Student: The target is a DUF4440 domain-containing protein from leotiomyceta.

Target sequence: MNPLLHDTILALEDQTWKALKHSGTALLPFLSHDCIMLFPMGMKVSAKTSPNLEDVMRSEAFIPWKRYRLNDVEVTPLGTEAAIISYRVVATRQHVAEDDDEEQDEFRALISSTWRKDPEAGKWLMVVHQQTPYPNDIDD

Starting nanobody, numbered sequentially: QLQLVESGGGLVQAGGSMRLSCAASRNLGVSSMGWHRQAPGKQRELVAKISAYRTKYADSVKGRFTISRDNTKNTVYLQMNSLKVEDTAVYYCAAYVEVLGLIYWGQGTQVTVSS

Folding the sequences together gives this model.
């Protein structure tokens, strides 16, 4: 595996999580126009869905992430101009109201993202993102 | 694109009861619904939340308030009994699309409990 490619794709993926600590809008520059996101519970979001990807990410309803940690990172090259990254994430969202004493929910998932070098832009853009969540009581 | 329409609210004497209702305009992957409240000069706080698996209540309302949901109508209800002056607040309905990290709010309804 090309170590430069691995580090490049990991840095891009990490930047998307950092962007989502700020806002959904901050994610949009990383996305290809044909990006497809596959969320849990059968929720597919793309330019062709309703709601579409831009609507979801620009929504004022979006709750930014508070913190996240990526583990078990693997990058699989698909030739020289595409790659898949897979990893495990543990993350929490920012609070929107004062919580009671109940346990804070963590988001835990196996993630895959596909990045492709856009020939017109000359930069890497995300084209697929998929989340496979699992319960908090399962070991990472 | 998801709209929440709240109903109920108003003036009630301490010890009285009141029921709030909130209907979602569509079932857009809504995983849970709930009620929050904000008293003058205070932060918005969770009152009650209901999902397919469980309910949660703030300690200050346990035993007095009951949240329920009619999934066929995309509607959540808050039954408030034994009301106290300190329950006076604007009550906001919330709908959560947790898989997308979205929370939608209603415009709020005033509940005023007089002594």
């Amino acid at each position: 595996m090309n170590p430069l490619l691995h580090d490049t794709i990991l840095a891009l993926e990490d930047q998307t999580w950092k962007a989502l600590k700020h806002s959904g809008t901050a994610l949009l520059p990383f996305l290809s126009h044909d990006c497809i996101m596959l969320f849990p519970m059968g929720m597919k979001v793309s330019a062709k869905t309703s709601p579409n990807l831009e609507d979801v990410m620009r929504s004022e309803a979006f709750i930014p992430w508070k913190r996240y940690r990526l583990n078990d990172v693997e990058v699989t090259p698909l030739g020289t101009e595409a790659a898949i990254i897979s990893y495990r994430v543990v993350a929490t969202r920012q609070h929107v109201a004062e919580d009671d004493d109940e346990e804070q929910d963590e988001f835990r998932a196996l993630i895959s993202s596909t990045w492709r070098k856009d020939p017109e832009a000359g930069k890497w853009l995300m084209v697929v993102h998929q989340q496979t969540p699992y319960p908090n009581d399962i070991d990472d | 694109q998801l709209q929440l329409v709240e109903s109920g609210g108003g003036l009630v004497q301490a010890g009285g009861s009141m029921r709030l209702s909130c209907a979602a305009s569509r079932n857009l992957g809504v995983s849970s619904m709930g009620w929050h409240r904000q008293a003058p000069g205070k932060q918005r706080e969770l009152v009650a939340k209901i999902s397919a698996y469980r309910t949660k209540y703030a300690d200050s309302v346990k035993g007095r308030f009951t949240i329920s949901r009619d999934n066929t109508k995309n509607t959540v209800y808050l039954q408030m009994n034994s009301l106290k002056v300190e329950d006076t607040a604007v009550y906001y309905c919330a709908a959560y699309v947790e898989v997308l990290g979205l929370i939608y709010w209603g415009q709020g309804t005033q509940v005023t409990v007089s002594s």

All structures and binding effects here are computed, not measured.

What does p.Val99Asn in the binder's CDR3 do?

Tutor: The modelled interface deteriorates. Val99 rests against target Pro40 and Met41, whereas the asparagine variant cannot be placed reliably. A polar amide probably suits this nonpolar patch poorly, and valine stays.

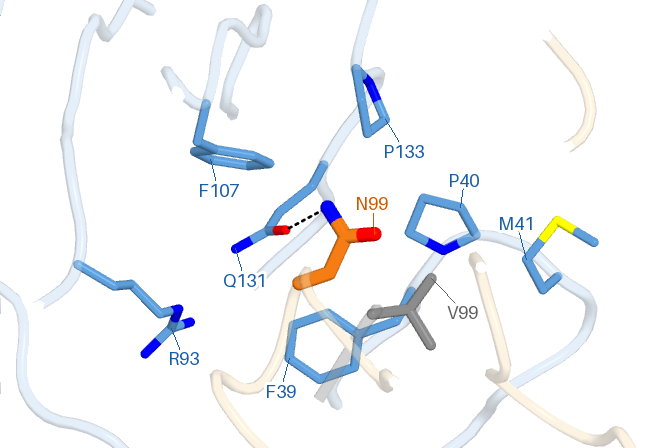
Binder change p.Val99Asn near target Pro40 and Met41, with the old side chain gray, the new one orange and target residues blue. These views use one predicted model apiece and draw its polar contacts as dashes; the text counts only contacts that most of the models share.

Student: What about p.Tyr104Arg in the same loop?

Tutor: It deteriorates sharply. Tyr104 lies against target Ala61, and with arginine the binding arrangement becomes uncertain. A flexible, charged chain may cover alanine less well than a flat ring.

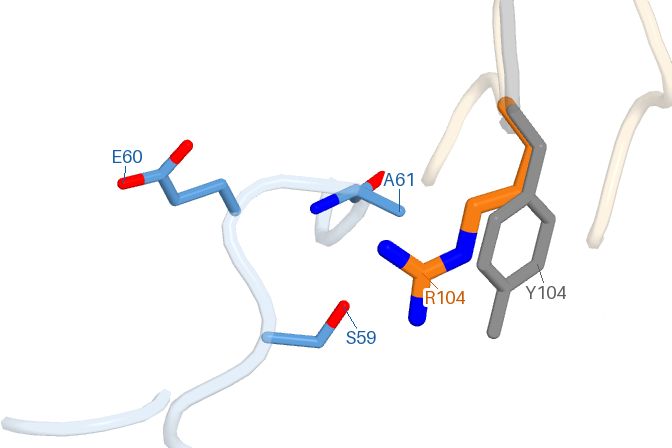
Binder change p.Tyr104Arg, overlaid on the parent's pose, near target Ser59, Glu60 and Ala61.

Student: And p.Leu100Tyr?

Tutor: This also brings a large deterioration. Binder Leu100 nestles among target Phe39, Met43 and Val56, all hydrophobic. The variant has no dependable pose, but tyrosine may be too bulky for that site.

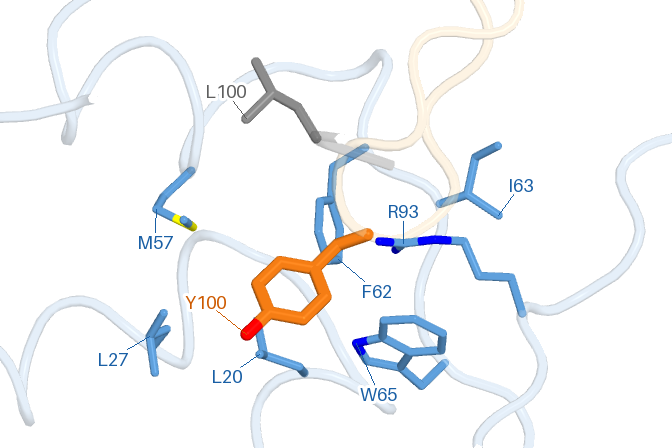
Binder change p.Leu100Tyr, overlaid on the parent's pose, near target Met57, Phe62 and Trp65.

Student: How does p.Tyr53Asp in CDR2 fare?

Tutor: The modelled interface improves, and Asp53 enters the parent sequence, the best design so far. Neither residue touches the target consistently, so the contacts do not explain the gain.

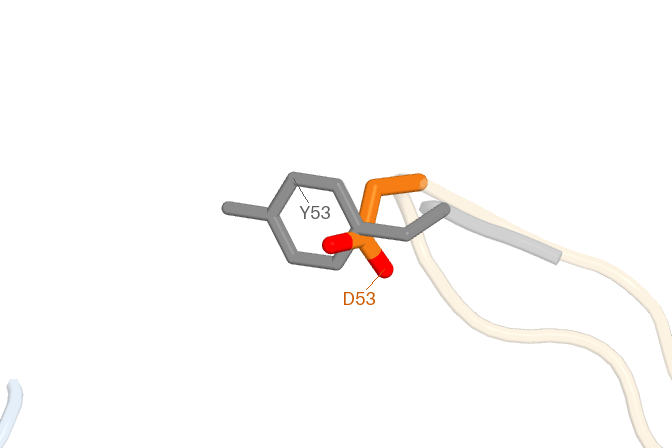
Binder change p.Tyr53Asp, with no target residue close enough to show.

Student: What happens with p.Tyr104Ile?

Tutor: Against the new parent, the modelled interface deteriorates greatly. Tyrosine's contact with target Ala61 gives way to an uncertain pose. Isoleucine is nonpolar, so hydrophobicity alone seems insufficient here.

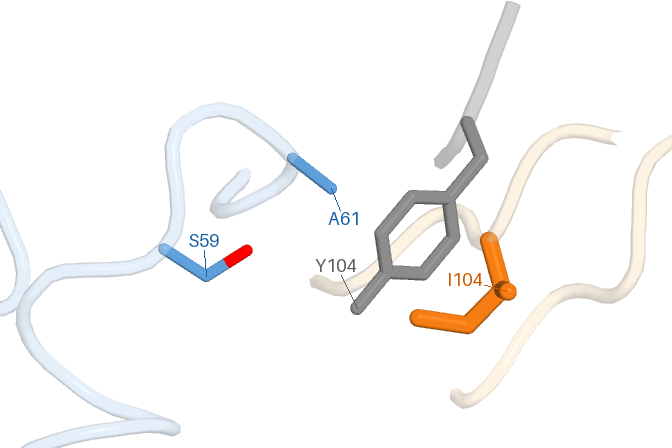
Binder change p.Tyr104Ile beside target Ser59 and Ala61.

Student: And next door, p.Ile103Leu?

Tutor: That improves the modelled interface, so Leu103 is carried forward. Both residues make a backbone hydrogen bond with target Ala61 and touch target Ile63 and Val96.

Elsewhere, binder Gln1 gains a hydrogen bond to the backbone of target Asp55, and binder Arg26 gains one to target Ser50. Binder Leu28 also picks up a contact with target Pro51, seen in the starting design too. Leucine's different branching may let the binder settle more snugly.

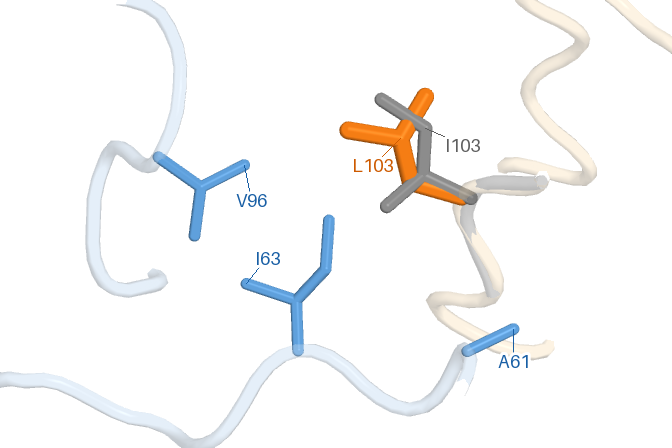
Binder change p.Ile103Leu among target Ala61, Ile63 and Val96.

Student: What does p.Leu103Pro do there?

Tutor: The modelled interface deteriorates severely, and no trustworthy pose emerges. Proline lacks an amide hydrogen and constrains the chain, so it probably disrupts the backbone bond to target Ala61, along with leucine's packing against target Ile63 and Val96.

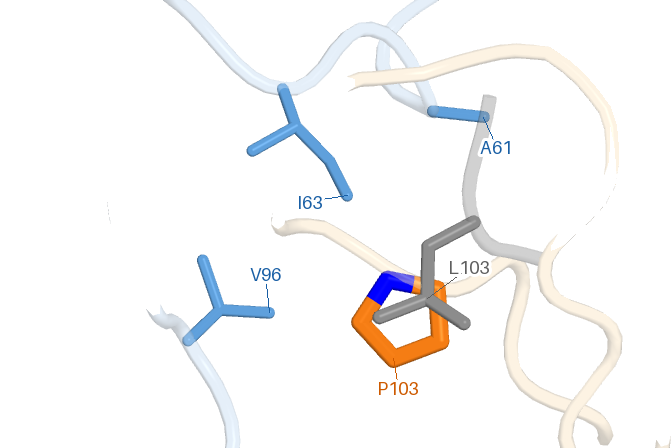
Binder change p.Leu103Pro, overlaid on the parent's pose, near target Ala61, Ile63 and Val96.

Student: How does the trial of p.Leu100Phe turn out?

Tutor: There is a large deterioration. Phenylalanine keeps leucine's target partners and adds Val45. However, the hydrogen bonds from binder Gln1 and Arg26 disappear, as does the contact between binder Val99 and target Met43. Together with the tyrosine result, this suggests that a ring here crowds the site.

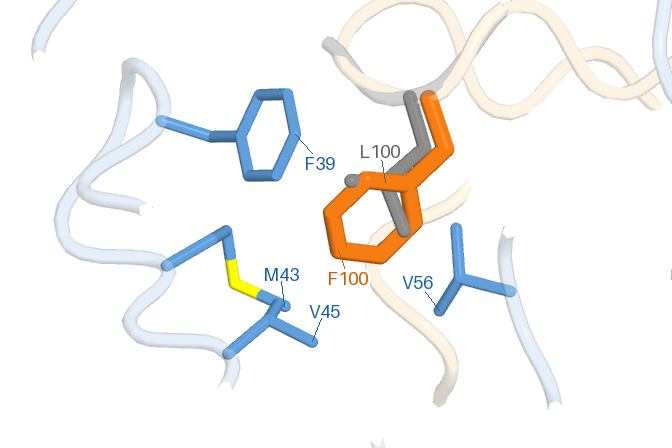
Binder change p.Leu100Phe among target Phe39, Met43, Val45 and Val56.

Student: What about p.Val30Ile in CDR1?

Tutor: The modelled interface improves, and Ile30 joins the parent sequence. Neither side chain has a lasting contact with the target, and binder Gln1 loses its bond to target Asp55, so the contacts leave the improvement unexplained.

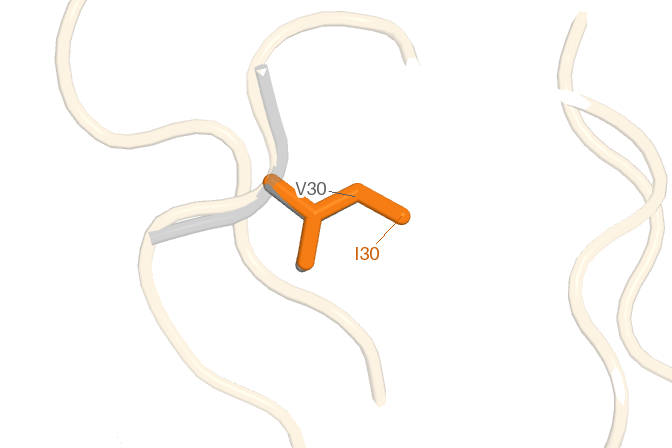
Binder change p.Val30Ile, with no target residue near enough to draw.

Student: Back in CDR3, what comes of p.Gly101Phe?

Tutor: A steep deterioration follows. The backbone hydrogen bond with target Ile63 survives, and the ring adds contacts with target Phe62, Trp65, Arg93 and Phe107. Added contacts need not mean a better fit: the loop may depend on glycine's small size or backbone freedom.

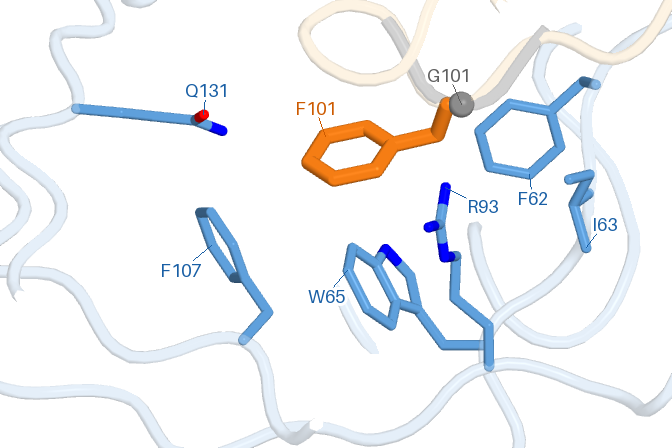
Binder change p.Gly101Phe near target Phe62, Ile63, Trp65, Arg93 and Phe107.

Student: And p.Tyr104His?

Tutor: The modelled interface deteriorates greatly. Histidine still meets target Ala61, so the contacts offer no clear cause. Since arginine and isoleucine also fare badly, tyrosine's larger ring or its hydroxyl may matter.

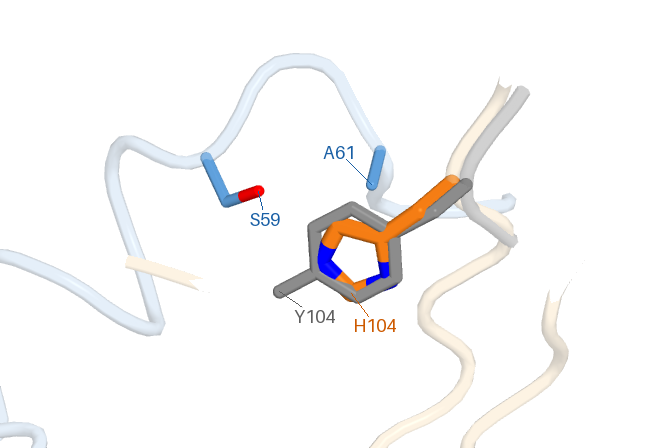
Binder change p.Tyr104His beside target Ser59 and Ala61.

Student: What is the effect of p.Leu102Lys?

Tutor: It makes the modelled interface deteriorate. Leu102 sits against target Ala61 and Phe62. With lysine the binder adopts another pose, keeping Ala61, losing Phe62 and forming a salt bridge with target Glu98. The charge pair apparently does not make up for the lost hydrophobic packing.

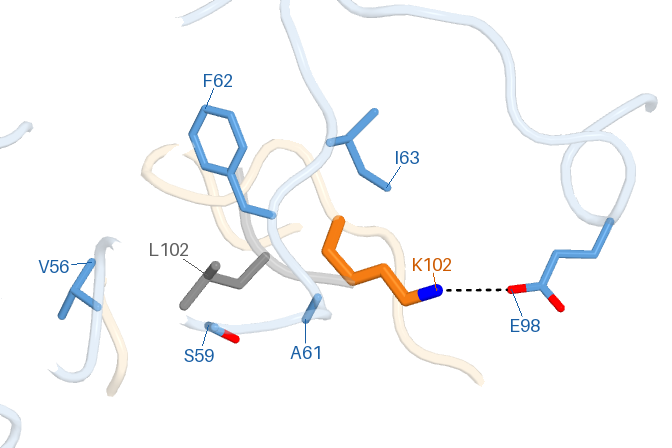
Binder change p.Leu102Lys near target Ala61, Phe62 and Glu98.

Student: How about p.Tyr96Trp, earlier in CDR3?

Tutor: The modelled interface deteriorates here too. Tyr96 only grazes target Arg93, and tryptophan makes no persistent contact, so the larger ring seems to offer nothing.

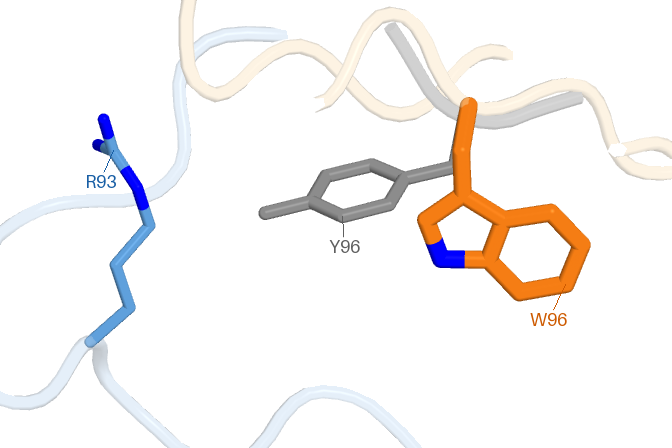
Binder change p.Tyr96Trp near target Arg93.

Student: And p.Tyr96Val?

Tutor: Again it deteriorates. Valine likewise finds no stable partner on the target. So faint a contact hardly explains either result, though tyrosine might help support the loop's shape.

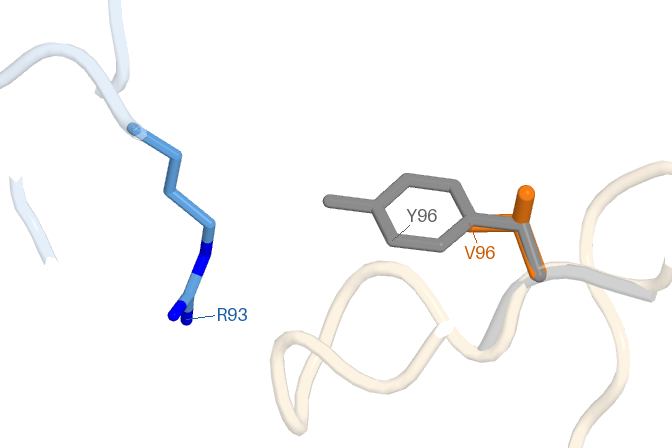
Binder change p.Tyr96Val near target Arg93.

Student: What does p.Leu28Trp in CDR1 do?

Tutor: The modelled interface is essentially unchanged, and the parent sequence keeps leucine. Tryptophan retains the contact with target Pro51 and reaches target Asp55, whose backbone again bonds to binder Gln1. These additions bring no clear predicted benefit.

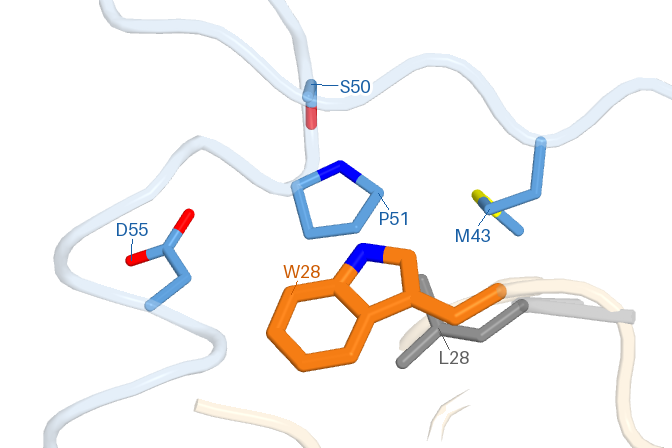
Binder change p.Leu28Trp near target Pro51 and Asp55.

Student: Which design is best overall?

Tutor: It is the one combining p.Tyr53Asp, p.Ile103Leu and p.Val30Ile. Its modelled interface improves greatly on the starting one and is predicted with confidence.

Its sequence: QLQLVESGGGLVQAGGSMRLSCAASRNLGISSMGWHRQAPGKQRELVAKISADRTKYADSVKGRFTISRDNTKNTVYLQMNSLKVEDTAVYYCAAYVEVLGLLYWGQGTQVTVSS

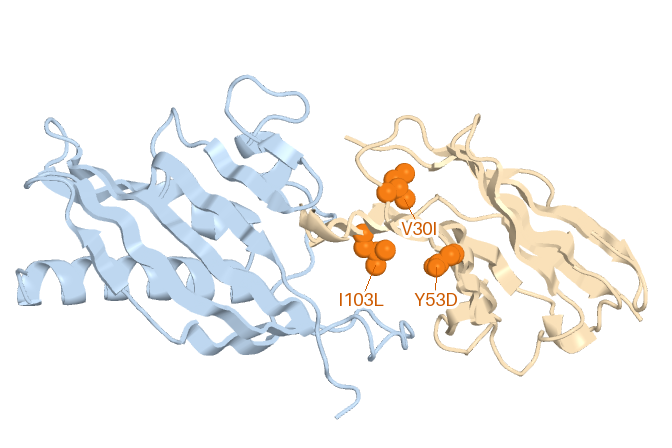
The whole final complex, with the target pale blue, the binder pale orange and side chains that differ from the start as orange spheres.

Student: What does this target want from a binder?

Tutor: The predictions favor a largely hydrophobic CDR3 stretch from position 99 to 104. Binder Val99 covers target Pro40, Met41 and Met43, while binder Leu100 fits against target Phe39, Met43 and Val56. Binder Gly101 and Leu103 pair their backbones with target Ile63 and Ala61 respectively, and leucine is preferred to isoleucine at 103. Binder Leu102 covers target Ala61 and Phe62, and at 104 tyrosine outperforms every replacement tried.

Around this core, binder Arg26 hydrogen-bonds to target Ser50, and binder Lys49 forms a salt bridge with target Asp101, though no trial tests either. Binder position 28 accepts leucine or tryptophan against target Pro51. The predictions also favor binder Ile30, Asp53 and Tyr96, despite little or no direct contact.

They disfavor the polar replacements tried at binder positions 99 and 102, aromatic rings at 100 and 101, and proline at 103.